# Antibody Fv variants against a hypervirulence associated TUDOR domain protein

The target is the hypervirulence associated protein TUDOR domain-containing protein from Agaricomycetes, or possibly one domain of it.

Target sequence (residues carry no prefix): MEIMVEYKKGDHVEYRPIAKGSDNVSHSTGEITNVTEEGGQTKYTIRNDNTGKETTYQPPNIVGRT

Starting Fv (heavy chain H: and light chain L:, each numbered sequentially): VH: QVQLQESGPGLVKPSQTLSLTCSFSGFSLSIDEVSVGWIRQPSGKGLEWLAHIWGDDNKGYNPSLKSRLTISKDTSKNQVSLKITSVTAADTAVYFCAHSPFWENALEYWGQGTLVTVSS VL: DIQMTQSTSSLSASVGDRVTITCRASQSIDIWLNWYQQKPGKAVKLLIYYASYLQSGVPSRFSGSGSGTDYTLTISSLQQEDFATYFCQQDRYTPFTFGQGTKLEIK

Modelled complex:
Amino acid sequence: MEIMVEYKKGDHVEYRPIAKGSDNVSHSTGEITNVTEEGGQTKYTIRNDNTGKETTYQPPNIVGRT
Amino acid sequence: QVQLQESGPGLVKPSQTLSLTCSFSGFSLSIDEVSVGWIRQPSGKGLEWLAHIWGDDNKGYNPSLKSRLTISKDTSKNQVSLKITSVTAADTAVYFCAHSPFWENALEYWGQGTLVTVSS
Amino acid sequence: DIQMTQSTSSLSASVGDRVTITCRASQSIDIWLNWYQQKPGKAVKLLIYYASYLQSGVPSRFSGSGSGTDYTLTISSLQQEDFATYFCQQDRYTPFTFGQGTKLEIK
């Protein structure tokens, strides 16, 4: 089966991070390091450009390629 | 198979400290972005967000109650605790705990809530 | 803090009606807007996340729209089981504030 995935490993993206604590971060940037499927939904693991931390996100978190 | 269950004292006298425990199963609160939050609802009123704790021990508090709130976790027991000091009748409410998976902060899973009444 | 306003506290409608519930943020929350349903005696249920994404297991008659500051929840054909209170919530940053709620009453 062929599934059209909008983003792939290696893409640089602008994305909406998860808010935590008192942090107020609108958008961030990073590199997609993994793409997985869970329950028929694509998930993207993104390494933050500033922190190097990898976090997994849903497609709505991705704003676009940079 | 995510489940959350609140437990609390039922009745608390004014000026005392209210202690609540959320016992959960089906997820681990050791993953940095996974979270548990506390929300309360006075009778006939809306939902009020109180606090969140994330797996990396990051914490957020409602600023209107911040000096009175303490959230903590015990990952070995799969529990989150909330303390509210110096309670008044205004703290009478149903208290919910709820969980967000690591890819979002939307509260996907909720406990059934526990009623706490502050009365002399 | 971001204030969330649901200007209608109570709304009456009949089975089969199209119902729209509105929510306004005091500043832009991009699309970080969730909708919840609360019924007496039941756990609170997530309906919509990121303004427009339907949570798994939620009937397709529910939909959400909006961005920035103005958001709507729509029920395309109201059913008896939709009698409930509906809350919006922003989760762009803490505090993750809720709207005051809109109680949907069946005529």

All structures and outcomes here are computed rather than measured, and real binding may differ.

1. L:Y53E replaces a CDR-L2 tyrosine that rests against P60, in a target helix. The computed result is weaker binding to the target. The variant cannot be placed with confidence, so its contacts are unknown. A plausible reason is that a proline ring suits an aromatic neighbour better than a carboxylate, which prefers water. The starting design remains the parent sequence.

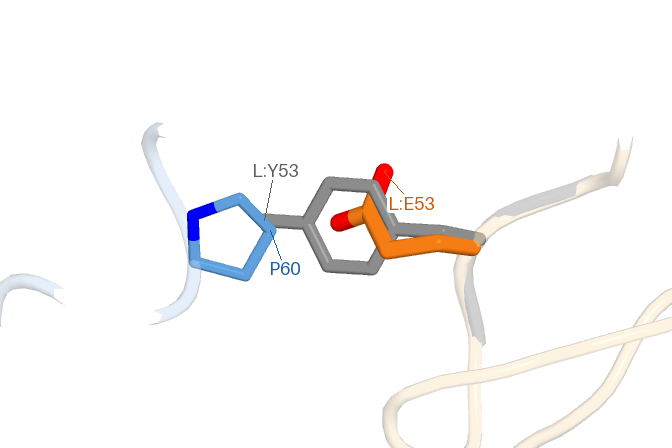
L:Y53E laid onto the parent's pose near target P60, with the old side chain gray, the new one orange and the target blue. Here and below, any dashes link polar atoms that lie close in one sampled model; the text goes by what most predictions agree on, which may be fewer bonds.

2. L:Y93T changes a CDR-L3 tyrosine that lies against N24, in a target loop. For this variant, the interface is predicted to bind no differently. The threonine forms a hydrogen bond to N24. L:I31 gains contact with P60, L:Y50 shifts its packing from N61 to Q58, and L:D30 loses its hydrogen bond to H27. These exchanges may roughly cancel, and the replacement is not kept.

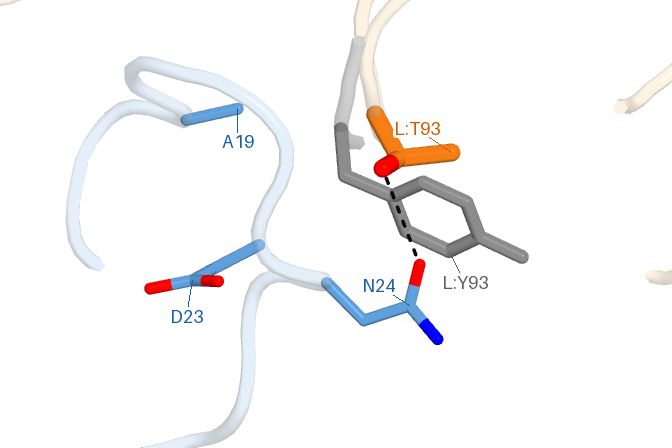
L:Y93T with target A19, D23 and N24.

3. H:E33D shortens a CDR-H1 glutamate that contacts I18 and T55, forms salt bridges with K20 and K53, and hydrogen-bonds to T55. Modelled binding to the target, given H:E33D, stays about level. The aspartate keeps the salt bridges and sits against I18 and K20, but no longer reaches T55. Elsewhere, H:W103 loses contact with K43, and H:E104 its hydrogen bond to Q58. Charge near the lysines seems to matter more here than length. The parent sequence is unchanged.

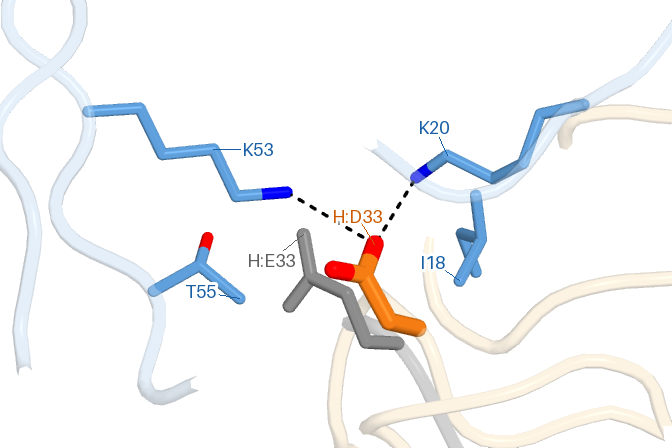
H:E33D with target I18, K20, K53 and T55.

4. L:Y50G removes a CDR-L2 side chain that lies against the helical residues P60 and N61 and hydrogen-bonds to N61. What happens to predicted binding is that it stays roughly put. The glycine only grazes P60, while framework residue L:Y49 gains contact with that proline and H:W54 with G21. The tyrosine appears dispensable in this setting, perhaps because its neighbour partly covers for it. The glycine is not carried forward.

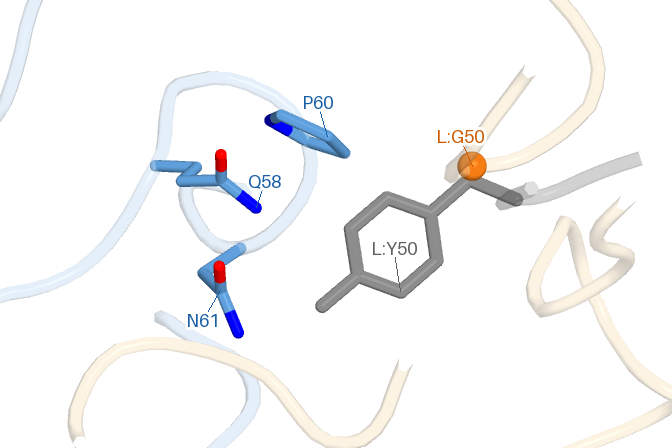
L:Y50G with target Q58, P60 and N61.

5. L:Y93S puts serine in place of the CDR-L3 tyrosine that contacts N24. Computed binding for L:Y93S is essentially unaltered. The serine makes only glancing contact with A19 and N24. As with threonine, L:D30 loses its hydrogen bond to H27 and L:Y50 moves its packing from N61 to Q58. Both small residues match the tyrosine, which suggests that the ring contributes little. The parent sequence keeps L:Y93.

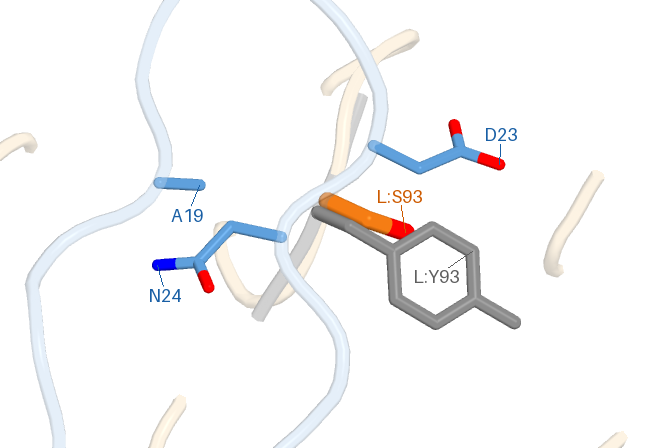
L:Y93S with target A19, D23 and N24.

6. H:F102E puts an acid in place of a CDR-H3 phenylalanine that leans on T56, in a target strand. For this variant, the interface is expected to bind better. The glutamate only brushes I18, T55 and T56. The backbone of H:W103 gains a hydrogen bond to N61, and L:W32 reaches I18. Lost are the hydrogen bonds from H:E33 to T55 and H:E104 to Q58, and the packing of L:T94 against G21. These contacts do not clearly explain the gain, though an acid may suit a polar surface with lysines nearby. H:F102E enters the parent sequence.

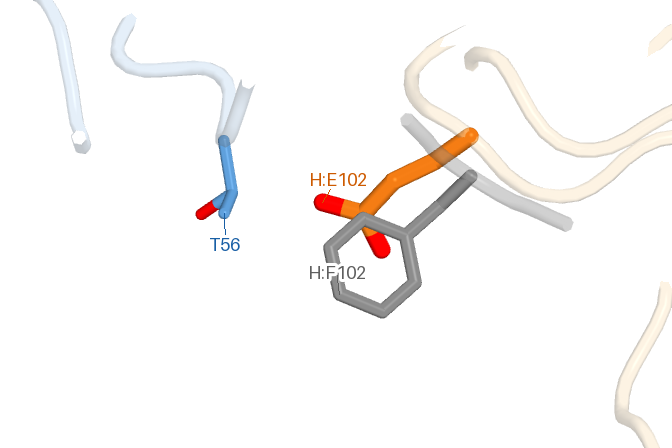
H:F102E with target T56.

7. H:W103M replaces a CDR-H3 tryptophan that spreads across strand residues K43, T56 and Y57 and the adjoining Q58, with its backbone hydrogen-bonded to N61. Predicted binding, given H:W103M, drops. Methionine still contacts K43, T56 and Y57, but loses Q58 and the bond to N61. H:D32 trades packing against K53 for a backbone hydrogen bond to K20, and L:D30 adds packing against R16. A narrow, flexible chain probably covers this patch less well than the broad indole. The tryptophan stays.

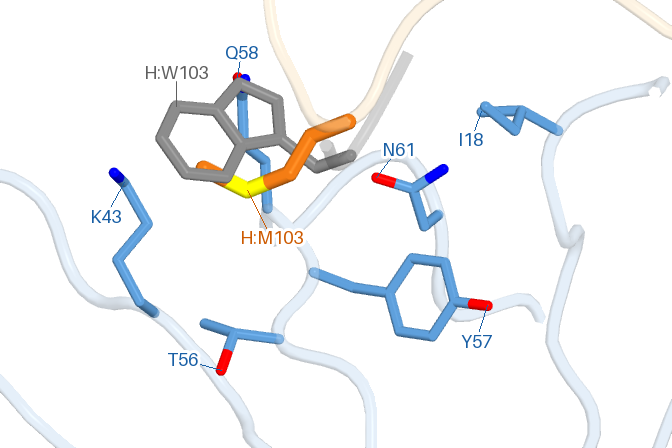
H:W103M with target I18, K43, T56, Y57, Q58 and N61.

8. H:N58D turns a CDR-H2 asparagine that touches loop residue K20 into an acid of similar shape. With this replacement, modelled binding goes up. The aspartate lies along K20, G21 and S22, hydrogen-bonding to the backbone of G21 and S22 and to the S22 side chain. L:Y49 also bonds to Q58. The variant loses the H:E33 salt bridge to K20, the packing of H:D56 against K20, and the H:W103 backbone bond to N61. A carboxylate is a good acceptor for backbone amides and a serine hydroxyl, which likely outweighs those losses. H:N58D joins H:F102E in the parent sequence.

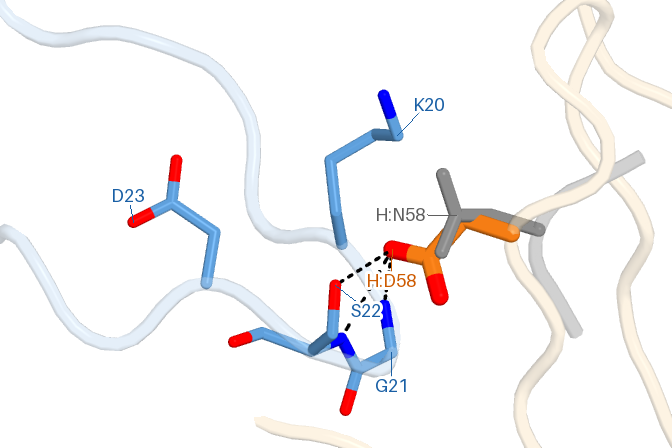
H:N58D with target K20, G21, S22 and D23.

9. H:E104D shortens a CDR-H3 glutamate that now has only marginal contact with I18 and Q58. The computation for H:E104D gives tighter binding to the target. The aspartate itself just skims I18. Around it, the H:W103 backbone regains its bond to N61, L:I31 meets P60 and L:Y50 meets Q58, while L:Y49 lets go of Q58. The benefit is probably indirect, with the shorter side chain letting nearby loops settle against the target helix. H:E104D is carried forward as well.

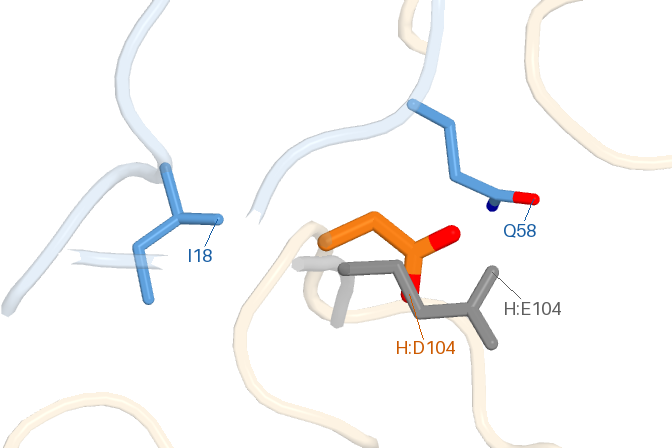
H:E104D with target I18 and Q58.

10. H:W54F puts a smaller ring in place of the CDR-H2 tryptophan that covers K20 and G21. For the H:W54F variant, the interface is predicted to bind worse. Phenylalanine contacts I18 and K20 but not G21. H:D58 loses its packing against G21 and its hydrogen bonds to the backbone of G21 and S22, although H:D56 gains a salt bridge with K53. The larger ring may hold the target loop where H:D58 can engage it. The parent sequence retains H:W54.

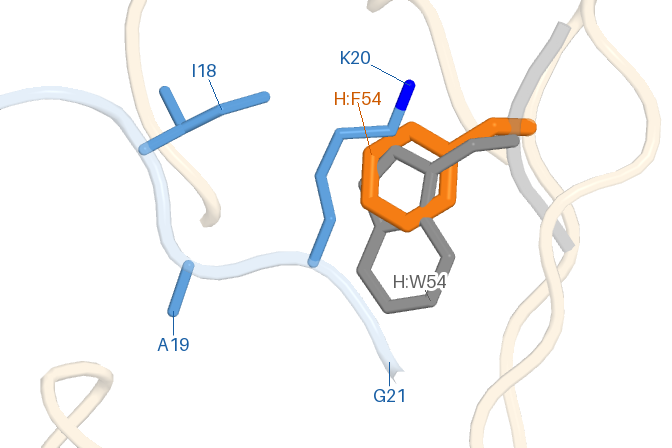
H:W54F with target I18, A19, K20 and G21.

11. H:W103G strips away the CDR-H3 indole that contacts K43, T56, Y57 and Q58, at a position whose backbone bonds to N61. Binding of this Fv, given H:W103G, is expected to drop. The backbone bond survives, but all the side-chain packing is gone. Q58 gains hydrogen bonds from H:D104 and the backbone of H:E102, which apparently cannot make up for the uncovered strand surface. The replacement is set aside.

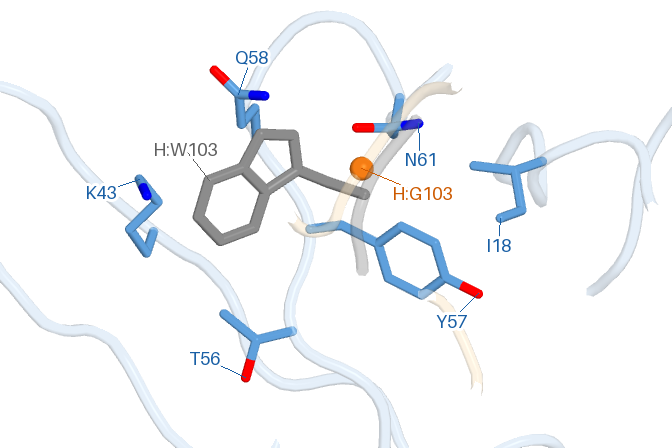
H:W103G with target I18, K43, T56, Y57, Q58 and N61.

12. L:D30F replaces a CDR-L1 aspartate that sits against loop residue R16 and forms a salt bridge with it. What happens to computed binding is that it goes down sharply. The phenylalanine finds no stable contact with the target. L:I31 loses both R16 and P60, while L:R92 picks up S26. Removing the arginine's charge partner and adding bulk probably unsettles this part of CDR-L1. The parent sequence keeps the aspartate.

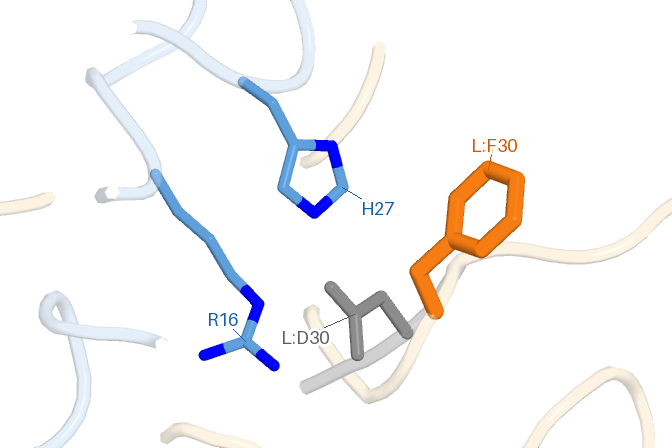
L:D30F with target R16 and H27.

13. H:W103V places a short, branched residue at the CDR-H3 position that spans K43, T56, Y57 and Q58 and bonds through its backbone to N61. For this variant, the modelled interface binds far worse. Valine contacts I18, T55 and Y57, and the bond to N61 is lost. H:E102 leaves T56 and pairs with K43, H:D104 bonds to Q58, and L:W32 reaches I18. Since even glycine costs less, lost bulk is unlikely to be the whole reason, and branching next to the backbone may also distort the loop. H:W103 is retained.

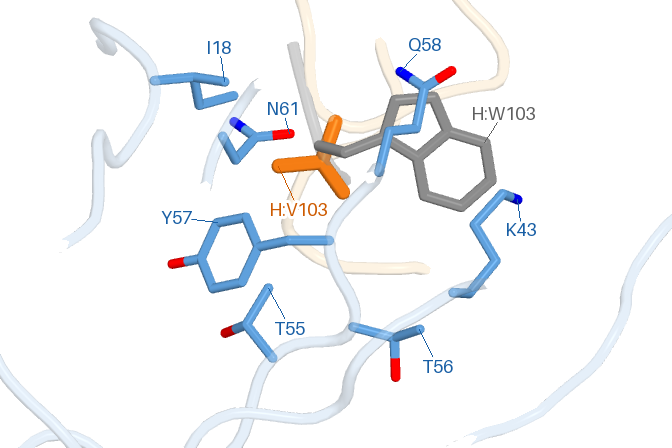
H:W103V with target I18, K43, T55, T56, Y57, Q58 and N61.

14. L:Y50R brings a positive charge to the CDR-L2 position where tyrosine contacts Q58, P60 and N61 and hydrogen-bonds to N61. Predicted binding, given L:Y50R, falls steeply. No reliable arrangement of the complex emerges, so contacts cannot explain the result. Glycine is tolerated here in an earlier parent sequence, which suggests that the harm comes from what arginine adds, perhaps a long cationic chain facing a site that already carries R16. The replacement is not adopted.

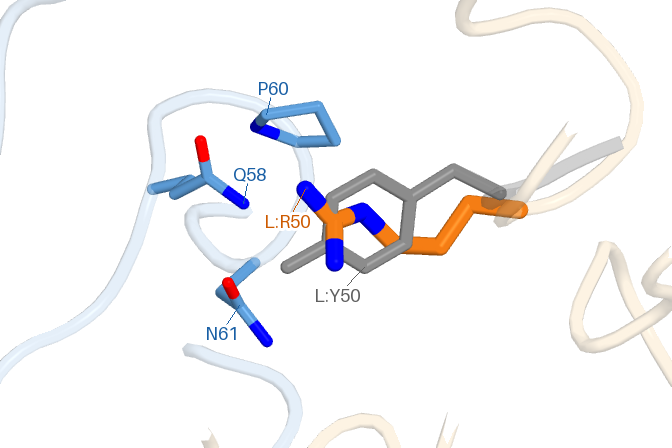
L:Y50R laid onto the parent's pose, with target Q58, P60 and N61.

15. L:I31Y enlarges a CDR-L1 isoleucine that touches both R16 and P60. With L:I31Y, expected binding goes down by a large margin. The tyrosine holds no consistent contact with the target. L:Y50 gains a hydrogen bond to R16, but H:D58 loses its packing against G21 and its hydrogen bonds to S22. The ring may be too large for the space, shifting the Fv enough to disturb even the heavy chain. The parent sequence is unchanged.

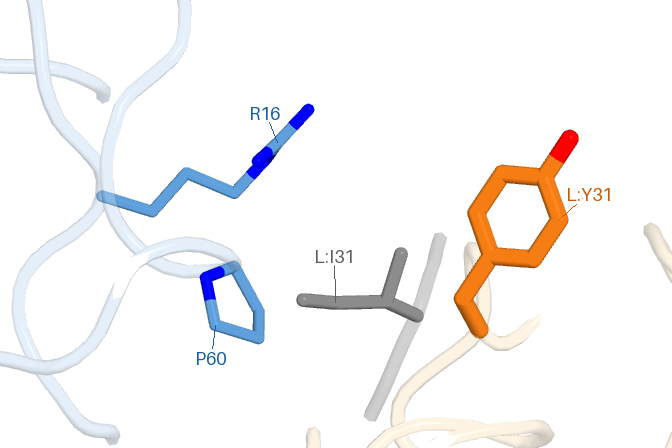
L:I31Y with target R16 and P60.

The best design overall carries H:N58D, H:F102E and H:E104D. It is predicted to bind far better than the starting Fv, and its interface is modelled with confidence.

Final sequence: VH: QVQLQESGPGLVKPSQTLSLTCSFSGFSLSIDEVSVGWIRQPSGKGLEWLAHIWGDDDKGYNPSLKSRLTISKDTSKNQVSLKITSVTAADTAVYFCAHSPEWDNALEYWGQGTLVTVSS VL: DIQMTQSTSSLSASVGDRVTITCRASQSIDIWLNWYQQKPGKAVKLLIYYASYLQSGVPSRFSGSGSGTDYTLTISSLQQEDFATYFCQQDRYTPFTFGQGTKLEIK

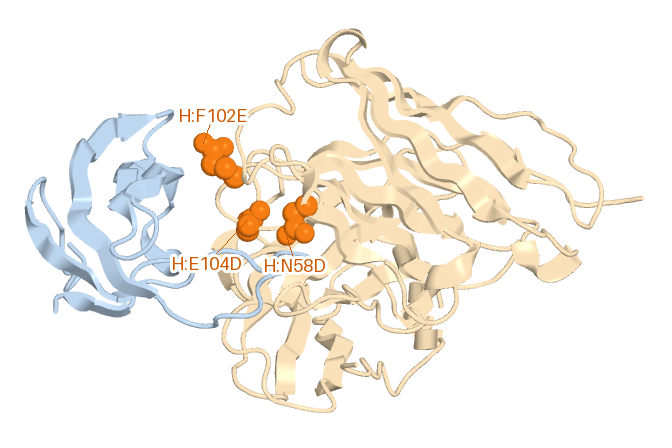
The whole final complex, with the target pale blue, the binder pale orange and the side chains that differ from the start as orange spheres.

Against this target, the predictions favor large aromatic side chains supported by well-placed acids. H:W103 covers K43, T56, Y57 and Q58, and methionine, glycine and especially valine all fall short of it. The target loop from K20 to S22 is best served by tryptophan at H:54 alongside aspartate at H:58, which accepts its hydrogen bonds. In the light chain, the models favor the acid L:D30 paired with R16, the compact hydrophobe L:I31 against R16 and P60, and the ring of L:Y53 on P60.

In CDR-H3, glutamate at H:102 and aspartate at H:104 are preferred, although their direct contacts do little to show why. Either acid serves at H:33, and small residues are tolerated at L:50 and L:93, at least in the starting Fv. The predictions argue against shrinking either interface tryptophan of the heavy chain, putting aromatic bulk at L:30 or L:31, and facing the P60 helix with arginine at L:50 or glutamate at L:53.